# Designing a small protein against a mixed greasy and charged surface

The target is a DUF4352 domain-containing protein from an unclassified member of the Ignavibacteriota. The site poses a chemical problem: its strands show nonpolar and aromatic residues, such as Phe92, Tyr94, Phe134 and Ile138, close to the acids Glu59 and Asp140. Beside them, a loop running through Thr106, Cys107, Tyr108, Pro109 and Pro110 offers more nonpolar surface, plus backbone groups that can hydrogen-bond. A binder must cover the greasy parts without leaving charges unanswered.

The binder is a 78-residue minibinder whose first helix lies across the strands, while its C-terminal tail meets the loop. Structures and outcomes alike are computed, not measured: the effects on binding may be plausible, but they remain predictions.

Target sequence: MKKLQILMAIALLSFMFSCSEEDSPVVPDAKETNSIELTAVEGTDITKSIGFPQEGQTELIISYHTTITNKGTRDILLYAKMEIMEMADGQFSYFCWGDIDNNEGTCYPPLKEDFLSDRIMTVKAGTTTPPGNFLQYISDDLQGGVAKIRYIVYEKENEANRDTIIYNITVTK

Starting binder sequence: SEEERRAAERERRVFHRWLLRILRGLGADDPEEAAEFAPPVTPEKRRIGDQYERLVAAGDDDEATRYVEEHMPEHFAR

The predicted pose of the binder on its target:
């Protein structure tokens, strides 16, 4: 016991090491930056064949889904942003966002430009949204091509807390 | 210009088809599909869709667009 106490006296100098932990301990700062996890339900590389289009067919719609897991300890309020990195001529993209089950969600119009949701979605701590969040891709001319879409979900008033998926969508003839 | 006119016509056609999907539903009579993250199709949305189609059939595309923007503002992020 006396030898352990003497060794603990030397270990008190490593108390500066514990102060180091105080420099990085959990503070009442709610600014977690890594609590959002996106999952691409169908994967990030999506290929769809036009095949043999029926007469008068002018459109291909590709539905795919992104789930959101809150890995953190508090409920979070989220925005989504769609960024168009590549898009073939005649193609358009959109997504749906919000609490659609309570009729508080929306599906935004098809676009060829970046778009930030005007609504938030709340995700409770430790939960995953069900498969029902999705992005759609419209090809108006059926010529095929490549779309590359960055989908970003981030916390309201804490933008460093975010996750990103880059979808690569190939439409073949 | 001719290219701007063609681009505008294509965008209007794409918007028209997307809007009818929203107003008519994407398999809304299937309970599993209705659980997808998409707004439900209500009798009011069907009525709005019917009026929108009448305005488009009459050649009143700008009026049709204004009509749905007025009656369905939640879909236009404004």
């Amino acid at each position: 016991m006396k030898k352990l106490q003497i060794l603990m006296a030397i270990a008190l100098l490593s108390f500066m090491f514990s102060c180091s932990e105080e420099d990085s301990p959990v503070v009442p700062d709610a600014k977690e930056t890594n609590s959002i996890e996106l999952t691409a339900v169908e994967g990030t590389d999506i290929t769809k064949s036009i095949g043999f289009p029926q007469e008068g067919q002018t459109e291909l719609i590709i539905s795919y889904h992104t789930t959101i897991t809150n890995k953190g300890t508090r409920d979070i309020l989220l925005y989504a942003k769609m960024e168009i990195m590549e898009m073939a001529d005649g193609q358009f993209s959109y997504f749906c966002w919000g609490d659609i089950d309570n009729n508080e969600g929306t599906c935004y119009p098809p676009l060829k430009e970046d778009f930030l949701s005007d609504r938030i979605m709340t995700v409770k701590a430790g939960t995953t949204t069900p498969p029902g969040n999705f992005l759609q891709y419209i090809s108006d001319d059926l010529q095929g091509g490549v779309a590359k879409i960055r989908y970003i979900v981030y916390e309201k008033e804490n933008e460093a807390n975010r996750d990103t998926i880059i979808y690569n969508i190939t439409v073949t003839k | 210009s001719e290219e701007e006119r063609r681009a505008a016509e294509r965008e209007r056609r794409v918007f028209h088809r997307w809007l009818l999907r929203i107003l008519r539903g994407l398999g809304a009579d299937d309970p599993e599909e209705a659980a997808e993250f998409a707004p439900p199709v209500t009798p009011e949305k069907r009525r709005i869709g019917d009026q929108y189609e009448r305005l488009v059939a009459a050649g009143d595309d700008d009026e049709a667009t204004r009509y749905v923007e007025e009656h369905m503002p939640e879909h236009f992020a404004r």

Each variant below is compared with the running best, which at first is the starting binder.

## 1. Leu26 and Ala35

The first variant carries two mutations in the binder: isoleucine in place of Leu26, in a loop, and proline in place of Ala35, in helix 2. Neither original residue has a lasting contact with the target.

The variant ranks level with the running best, which stays as it is. Ile26 only grazes the target's Cys96, Cys107 and Phe134, and Pro35 touches nothing. Arg17 loses its salt bridge with Asp140. Small changes at the edge of an interface probably have little to act on.

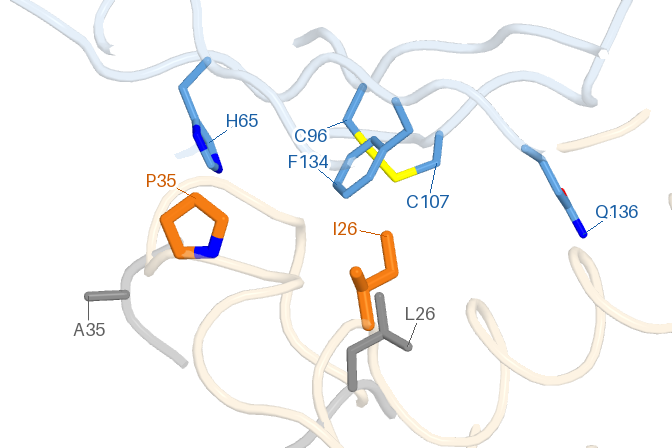
Isoleucine in place of Leu26 and proline in place of Ala35, near target residues His65, Cys107 and Phe134; old side chains are gray, new ones orange and target residues blue. Here and below, any dashes link polar atoms that lie close in one sampled model; some don't hold up in repeat predictions, and the text doesn't count them.

## 2. Ala77

Here arginine takes the place of Ala77, in the binder's C-terminal tail. The alanine lies against Tyr108 and Asp118 of the target.

No real change in affinity is expected, and the running best is kept. The modelled pose shifts, and Arg77 now rests on Phe115 and Asp118. Elsewhere Trp18 gains contact with Cys107, but Arg17 loses its hydrogen bond to Thr58 and its salt bridge with Asp140. These gains and losses may roughly cancel.

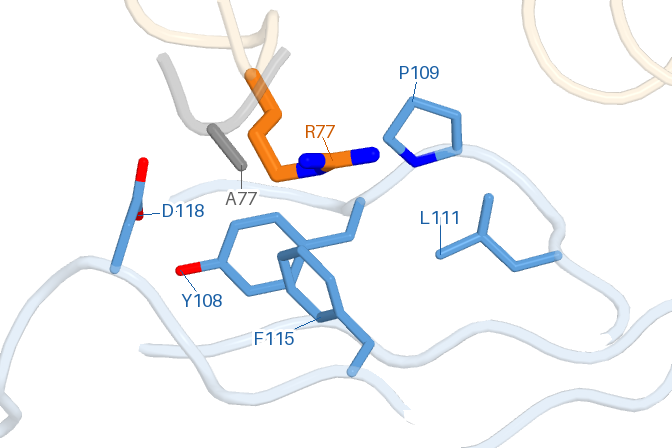
Arginine in place of Ala77, near target residues Tyr108, Phe115 and Asp118.

## 3. Val14

The next mutation is asparagine in place of Val14, in the middle of helix 1. The valine sits against Phe92, Pro110, Ile138 and Asp140, a largely nonpolar patch of the target.

This variant ranks worse, so the running best stands. The model does not place Asn14 reliably enough for its new contacts to be read. A likely reason is polarity: asparagine's amide is a poor match for surroundings that suit a greasy side chain.

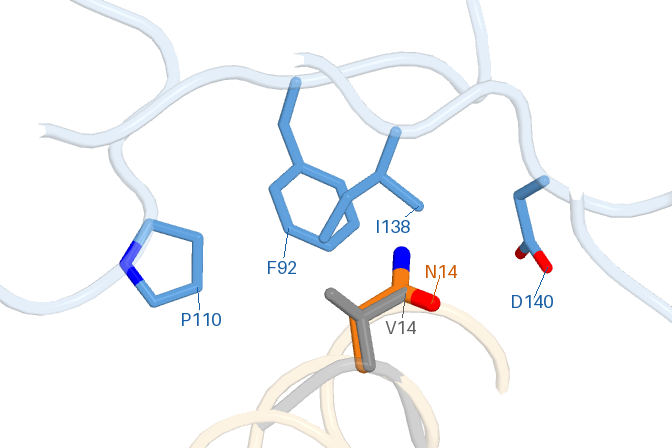
Asparagine in place of Val14, near target residues Phe92, Pro110, Ile138 and Asp140.

## 4. Ala35 again

Position 35 in helix 2 returns, this time with valine in place of Ala35 and no other mutation. As before, the alanine has no steady partner on the target.

The variant ranks about the same, and the running best is unchanged. Val35 finds no steady target contact either. Arg10 gains a salt bridge with Asp140, yet the ranking does not move. The simplest inference is that this side chain lies too far from the target to matter much.

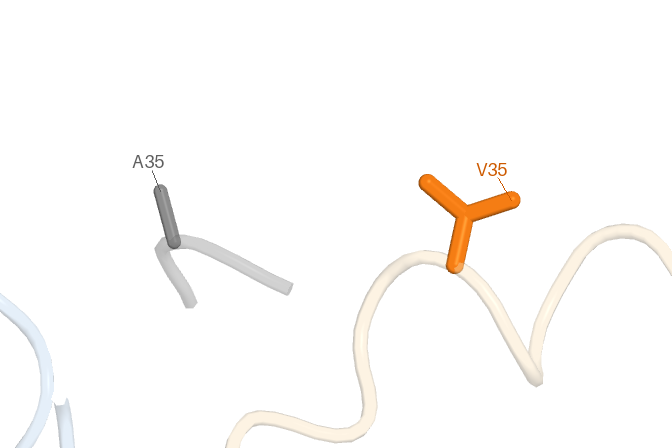
Valine in place of Ala35, with the old binder laid onto the new pose and no target residue close enough to be drawn.

## 5. Arg13

Now asparagine stands in place of Arg13, in helix 1. The arginine forms a salt bridge with the target's Asp140.

Affinity is expected to stay about level, and the variant is not carried forward. Asn13 makes no steady contact, and Arg17 also loses its hydrogen bond to Thr58. Arg17 pairs with Asp140 too in the running best, so the acid may not depend on Arg13 alone.

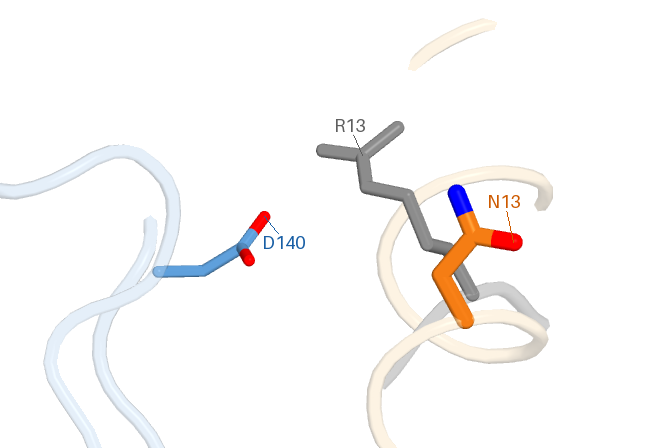
Asparagine in place of Arg13, near target residue Asp140.

## 6. Arg17

Glutamine replaces Arg17, one of the most connected residues of helix 1. The arginine hydrogen-bonds to Thr58 and forms salt bridges with both Glu59 and Asp140.

Despite those partners, the variant ranks neither higher nor lower to any meaningful degree, and the running best remains. Gln17 keeps only packing against Glu59, and the neighboring Arg21 loses its own salt bridge with Glu59. The lost contacts do not explain so flat a result.

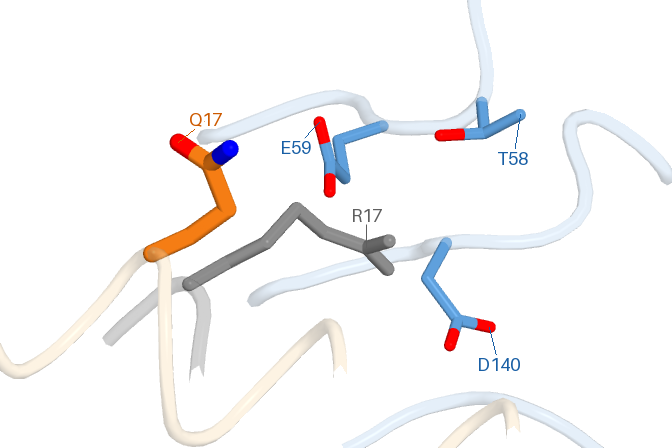
Glutamine in place of Arg17, near target residues Thr58, Glu59 and Asp140.

## 7. His75 and Arg78

Two tail mutations come together: glutamine in place of His75 and alanine in place of Arg78. His75 hydrogen-bonds to Thr106 and to the backbone of Cys107, while Arg78 makes only a marginal contact with Asp118.

The pair leaves the ranking essentially where it was, and the running best is retained. Gln75 keeps both hydrogen bonds, and Ala78 still just reaches Asp118. Glutamine, like histidine, is polar and can hydrogen-bond, which probably makes the exchange a mild one.

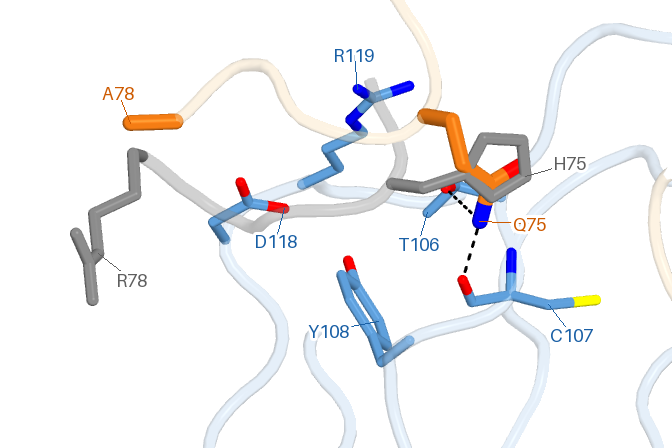
Glutamine in place of His75 and alanine in place of Arg78, near target residues Thr106, Cys107 and Asp118.

## 8. Pro40

This variant puts tyrosine in place of Pro40, in helix 2. The proline has only slight contact with Ile100 and Asn103 of the target.

The variant ranks better and becomes the new running best. Tyr40 lies against Cys96, Ile100, Gly105, Thr106, Cys107 and Phe134, and it hydrogen-bonds to Asn133 and to the backbone of Gly132. The pose shifts as well: Glu11 gains a salt bridge with Lys112, Glu36 a hydrogen bond to His65, and Phe37 contact with Cys107, while Arg21 leaves Ile61. The larger side chain probably helps by covering nonpolar surface that proline leaves open.

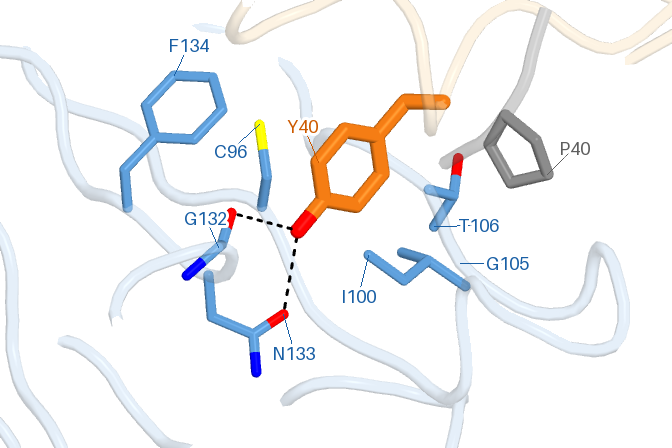
Tyrosine in place of Pro40, with the old binder laid onto the new pose, near target residues Ile100, Thr106, Asn133 and Phe134.

## 9. Ala77 on the new background

Arginine in place of Ala77 is tried again, now alongside Tyr40. In the shifted pose, Ala77 no longer has a steady contact with the target.

Once more the variant ranks about the same, so the running best is not replaced. Arg77 forms a salt bridge with Asp118, as opposite charges allow. However, Glu11 loses its salt bridge with Lys112, and Glu33 its hydrogen bond to Gln136. The new charge pair may only offset what goes missing elsewhere.

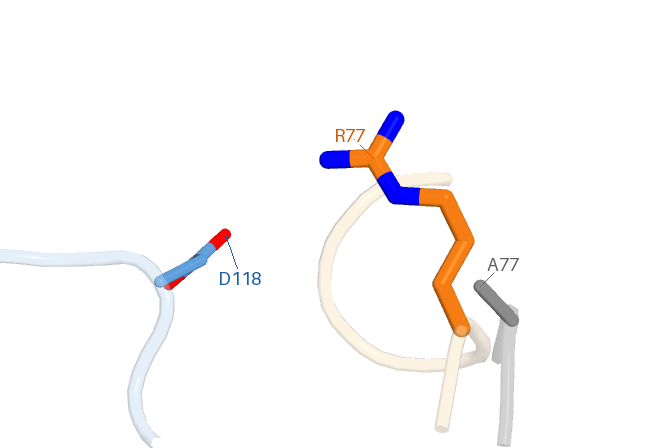
Arginine in place of Ala77 on the Tyr40 background, near target residue Asp118.

## 10. Arg17 again

Helix 1 is revisited with tyrosine in place of Arg17. The arginine still hydrogen-bonds to Thr58, packs along Glu59 and forms salt bridges with Glu59 and Asp140.

The mutation is expected to reduce affinity, and the running best holds. Tyr17 rests on Glu59 and Ile61, while Arg10 loses Phe92, Glu11 loses its salt bridge with Lys112, and Val14 loses Asp140. Missing charge alone is a doubtful explanation, since uncharged glutamine ranks level here on the earlier background. The bulky aromatic ring may fit poorly.

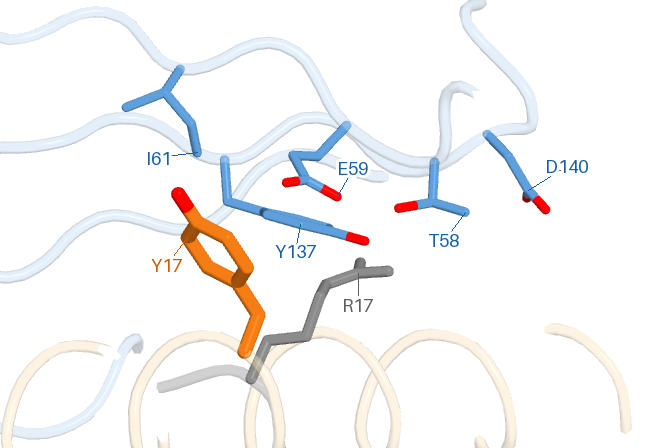
Tyrosine in place of Arg17, near target residues Thr58, Glu59, Ile61 and Asp140.

## 11. Phe15 and Trp18

Two aromatic residues of helix 1 change at once: leucine in place of Phe15 and arginine in place of Trp18. Phe15 packs against Pro109. Trp18 covers Tyr94, Tyr108, Pro109 and Pro110, and hydrogen-bonds to the backbone of Tyr108.

The double variant ranks lower, leaving the running best in place. Leu15 has no steady contact, Arg18 keeps only Pro110, and Arg10 loses Phe92. A charged arginine is probably a weak substitute for tryptophan on this mostly nonpolar, aromatic patch, though the two mutations cannot be separated.

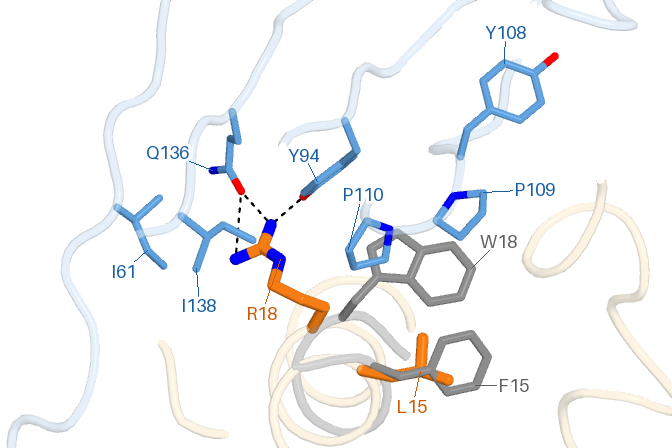
Arginine in place of Trp18 and leucine in place of Phe15, near target residues Tyr94, Tyr108, Pro109 and Pro110.

## 12. Arg10 and Tyr40

Valine in place of Arg10 is paired with methionine in place of Tyr40. Arg10 packs on Gly90, Phe92 and Asp140 and forms a salt bridge with Asp140. Tyr40 has the broad contacts and hydrogen bonds described above.

The combined change is expected to leave affinity much as it was, and the running best is kept. Val10 still touches Phe92 and Asp140, while Met40 covers Ile100, Cys107 and Phe134. Nearby, Lys45 loses its hydrogen bond to Thr106, and Glu74 its salt bridge with Arg119. Methionine, also largely nonpolar, may do part of tyrosine's work, but the pairing hides each mutation's share.

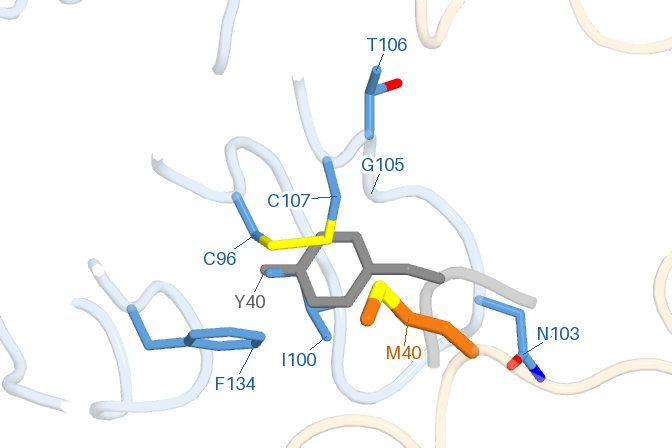
Methionine in place of Tyr40, near target residues Ile100, Cys107 and Phe134.

## 13. Glu36 and Lys45

This variant combines lysine in place of Glu36, in helix 2, with arginine in place of Lys45, in helix 3. Glu36 hydrogen-bonds to His65 and packs on His65 and Phe134. Lys45 hydrogen-bonds to Thr106.

Together the mutations are expected to enhance affinity, and both are carried into the new running best. Lys36 hydrogen-bonds to Ser63 and stays against Phe134. Arg45 keeps Thr106 and adds a hydrogen bond to the backbone of Gly105, despite sitting near the like-charged Arg119. Arginine's greater capacity for hydrogen bonding may contribute, but the gain belongs to the pair.

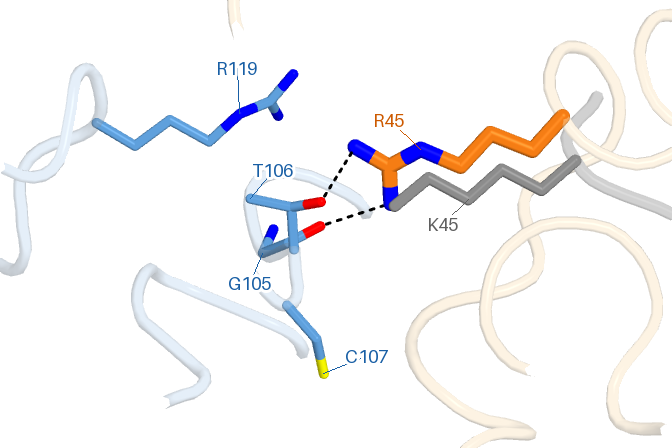
Arginine in place of Lys45, near target residues Gly105, Thr106 and Arg119.

## 14. Position 40 once more

Isoleucine now takes the place of Tyr40 in helix 2. The tyrosine packs on Cys96, Ile100, Gly105, Thr106, Cys107 and Phe134, and hydrogen-bonds to Asn133.

The variant ranks higher and is the new running best. Ile40 keeps a smaller set of neighbors, Ile100, Thr106 and Cys107, while the backbone of Pro39 gains a hydrogen bond to Asn103. The contacts do not fully explain the improvement. Perhaps a compact, wholly nonpolar side chain simply suits this pocket of the surface.

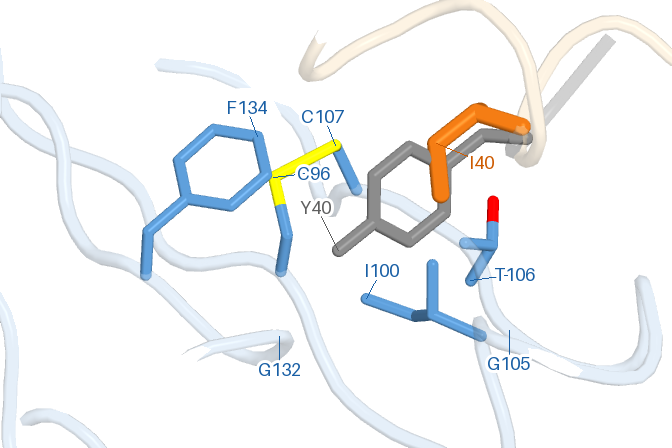
Isoleucine in place of Tyr40, near target residues Ile100, Thr106, Cys107 and Phe134.

## 15. Glu11 and Val14

Helix 1 takes two mutations, glutamine in place of Glu11 and proline in place of Val14. Glu11 packs on Phe92, and Val14 on Phe92, Pro110 and Asp140.

The result ranks far worse, and the running best is untouched. Gln11 loses steady contact, and Pro14 keeps only Phe92. Arg10 also leaves Gly90 and Phe92, although Trp18 and Arg21 pick up new hydrogen bonds. Proline tends to disrupt the middle of a helix, which is a likely cause, but the glutamine's share is unknown.

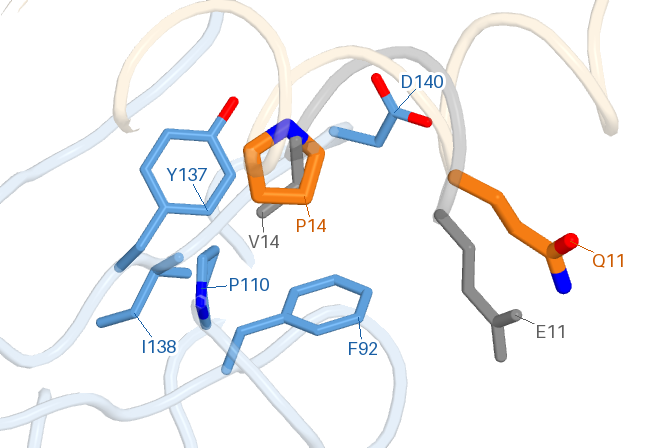
Proline in place of Val14 and glutamine in place of Glu11, near target residues Phe92, Pro110 and Asp140.

## 16. Phe37 and Glu74

Leucine appears twice, in place of Phe37 in helix 2 and in place of Glu74 in the tail. Phe37 packs on Cys107, Phe134 and Gln136. Glu74 packs on Asp118, even though both carry negative charge.

A large loss of affinity is expected, so the running best stays. Neither new leucine is placed with enough certainty to describe its contacts. Losing the aromatic ring of Phe37 may matter most, but no variant tests that mutation by itself.

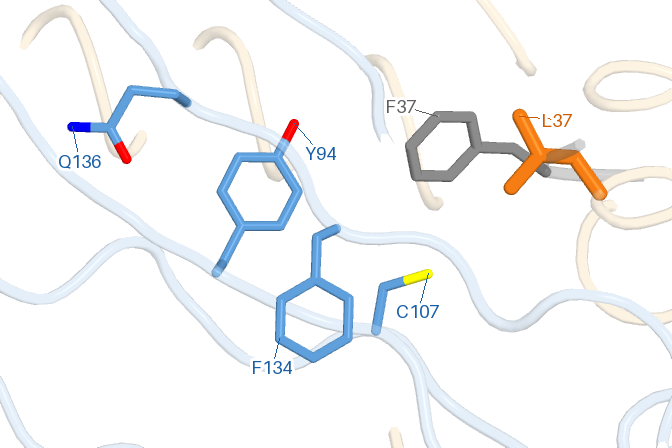
Leucine in place of Phe37, near target residues Tyr94, Cys107, Phe134 and Gln136.

## 17. Arg45

Leucine replaces Arg45 in helix 3. The arginine hydrogen-bonds to Thr106 and to the backbone of Gly105, and packs on Thr106, with Arg119 close by.

This single mutation ranks far worse, and the running best is not displaced. Leu45 has no dependable position in the model. Leucine's side chain cannot hydrogen-bond, so the likely cost is the loss of arginine's polar links to the loop.

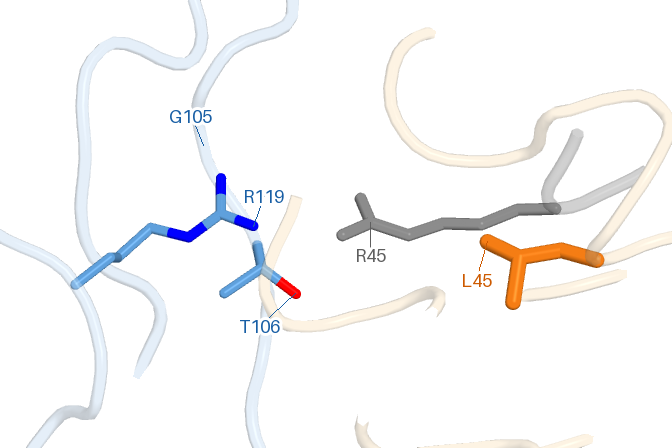
Leucine in place of Arg45, near target residues Gly105, Thr106 and Arg119.

## The final design

The overall best is the variant with Ile40, built on Lys36 and Arg45. It ranks far better than the starting binder, and its interface is modelled with confidence.

Final binder sequence: SEEERRAAERERRVFHRWLLRILRGLGADDPEEAAKFAPIVTPERRRIGDQYERLVAAGDDDEATRYVEEHMPEHFAR

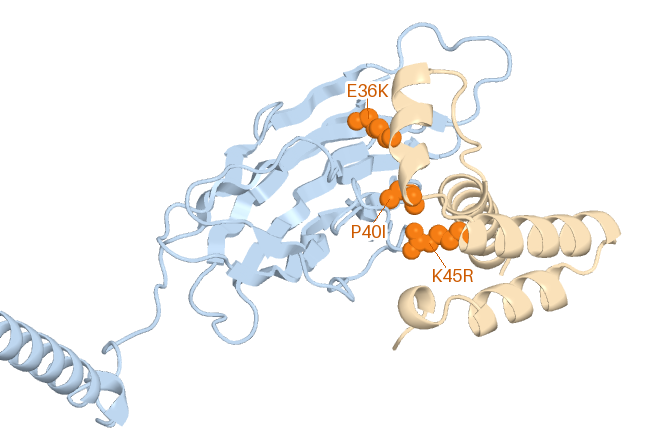
The whole final complex, with the target pale blue, the binder pale orange and the side chains that differ from the start shown as orange spheres.

## What this target wants from a binder

The predictions favor a nonpolar side chain at position 14 of helix 1, facing Phe92 and Pro110. Asparagine ranks worse there, and proline does so in company with another mutation. At position 18 they lean toward keeping the aromatic tryptophan over Tyr94, Tyr108 and the prolines, though its replacement is tested only alongside that of Phe15.

The acids Glu59 and Asp140 make basic residues a sensible choice along helix 1, but no single salt bridge looks decisive. Asparagine at 13 and glutamine at 17 each rank level. Tyrosine at 17 is better avoided.

In helix 2, position 40 favors a nonpolar side chain that reaches Ile100 and Cys107. Isoleucine ranks above tyrosine, and tyrosine above proline. Phe37 is worth keeping, with the caution that it is tested only together with Glu74.

Position 45 calls for a side chain that can hydrogen-bond to Gly105 and Thr106. Arginine serves in the final design, and leucine is one to avoid. Whether arginine by itself beats lysine stays open, because it arrives with Lys36.

Positions 35 and 77 seem tolerant, and His75 can probably give way to another hydrogen-bonding residue. The predictions therefore favor spending design effort on the greasy center and the polar loop beside it, rather than on the edges.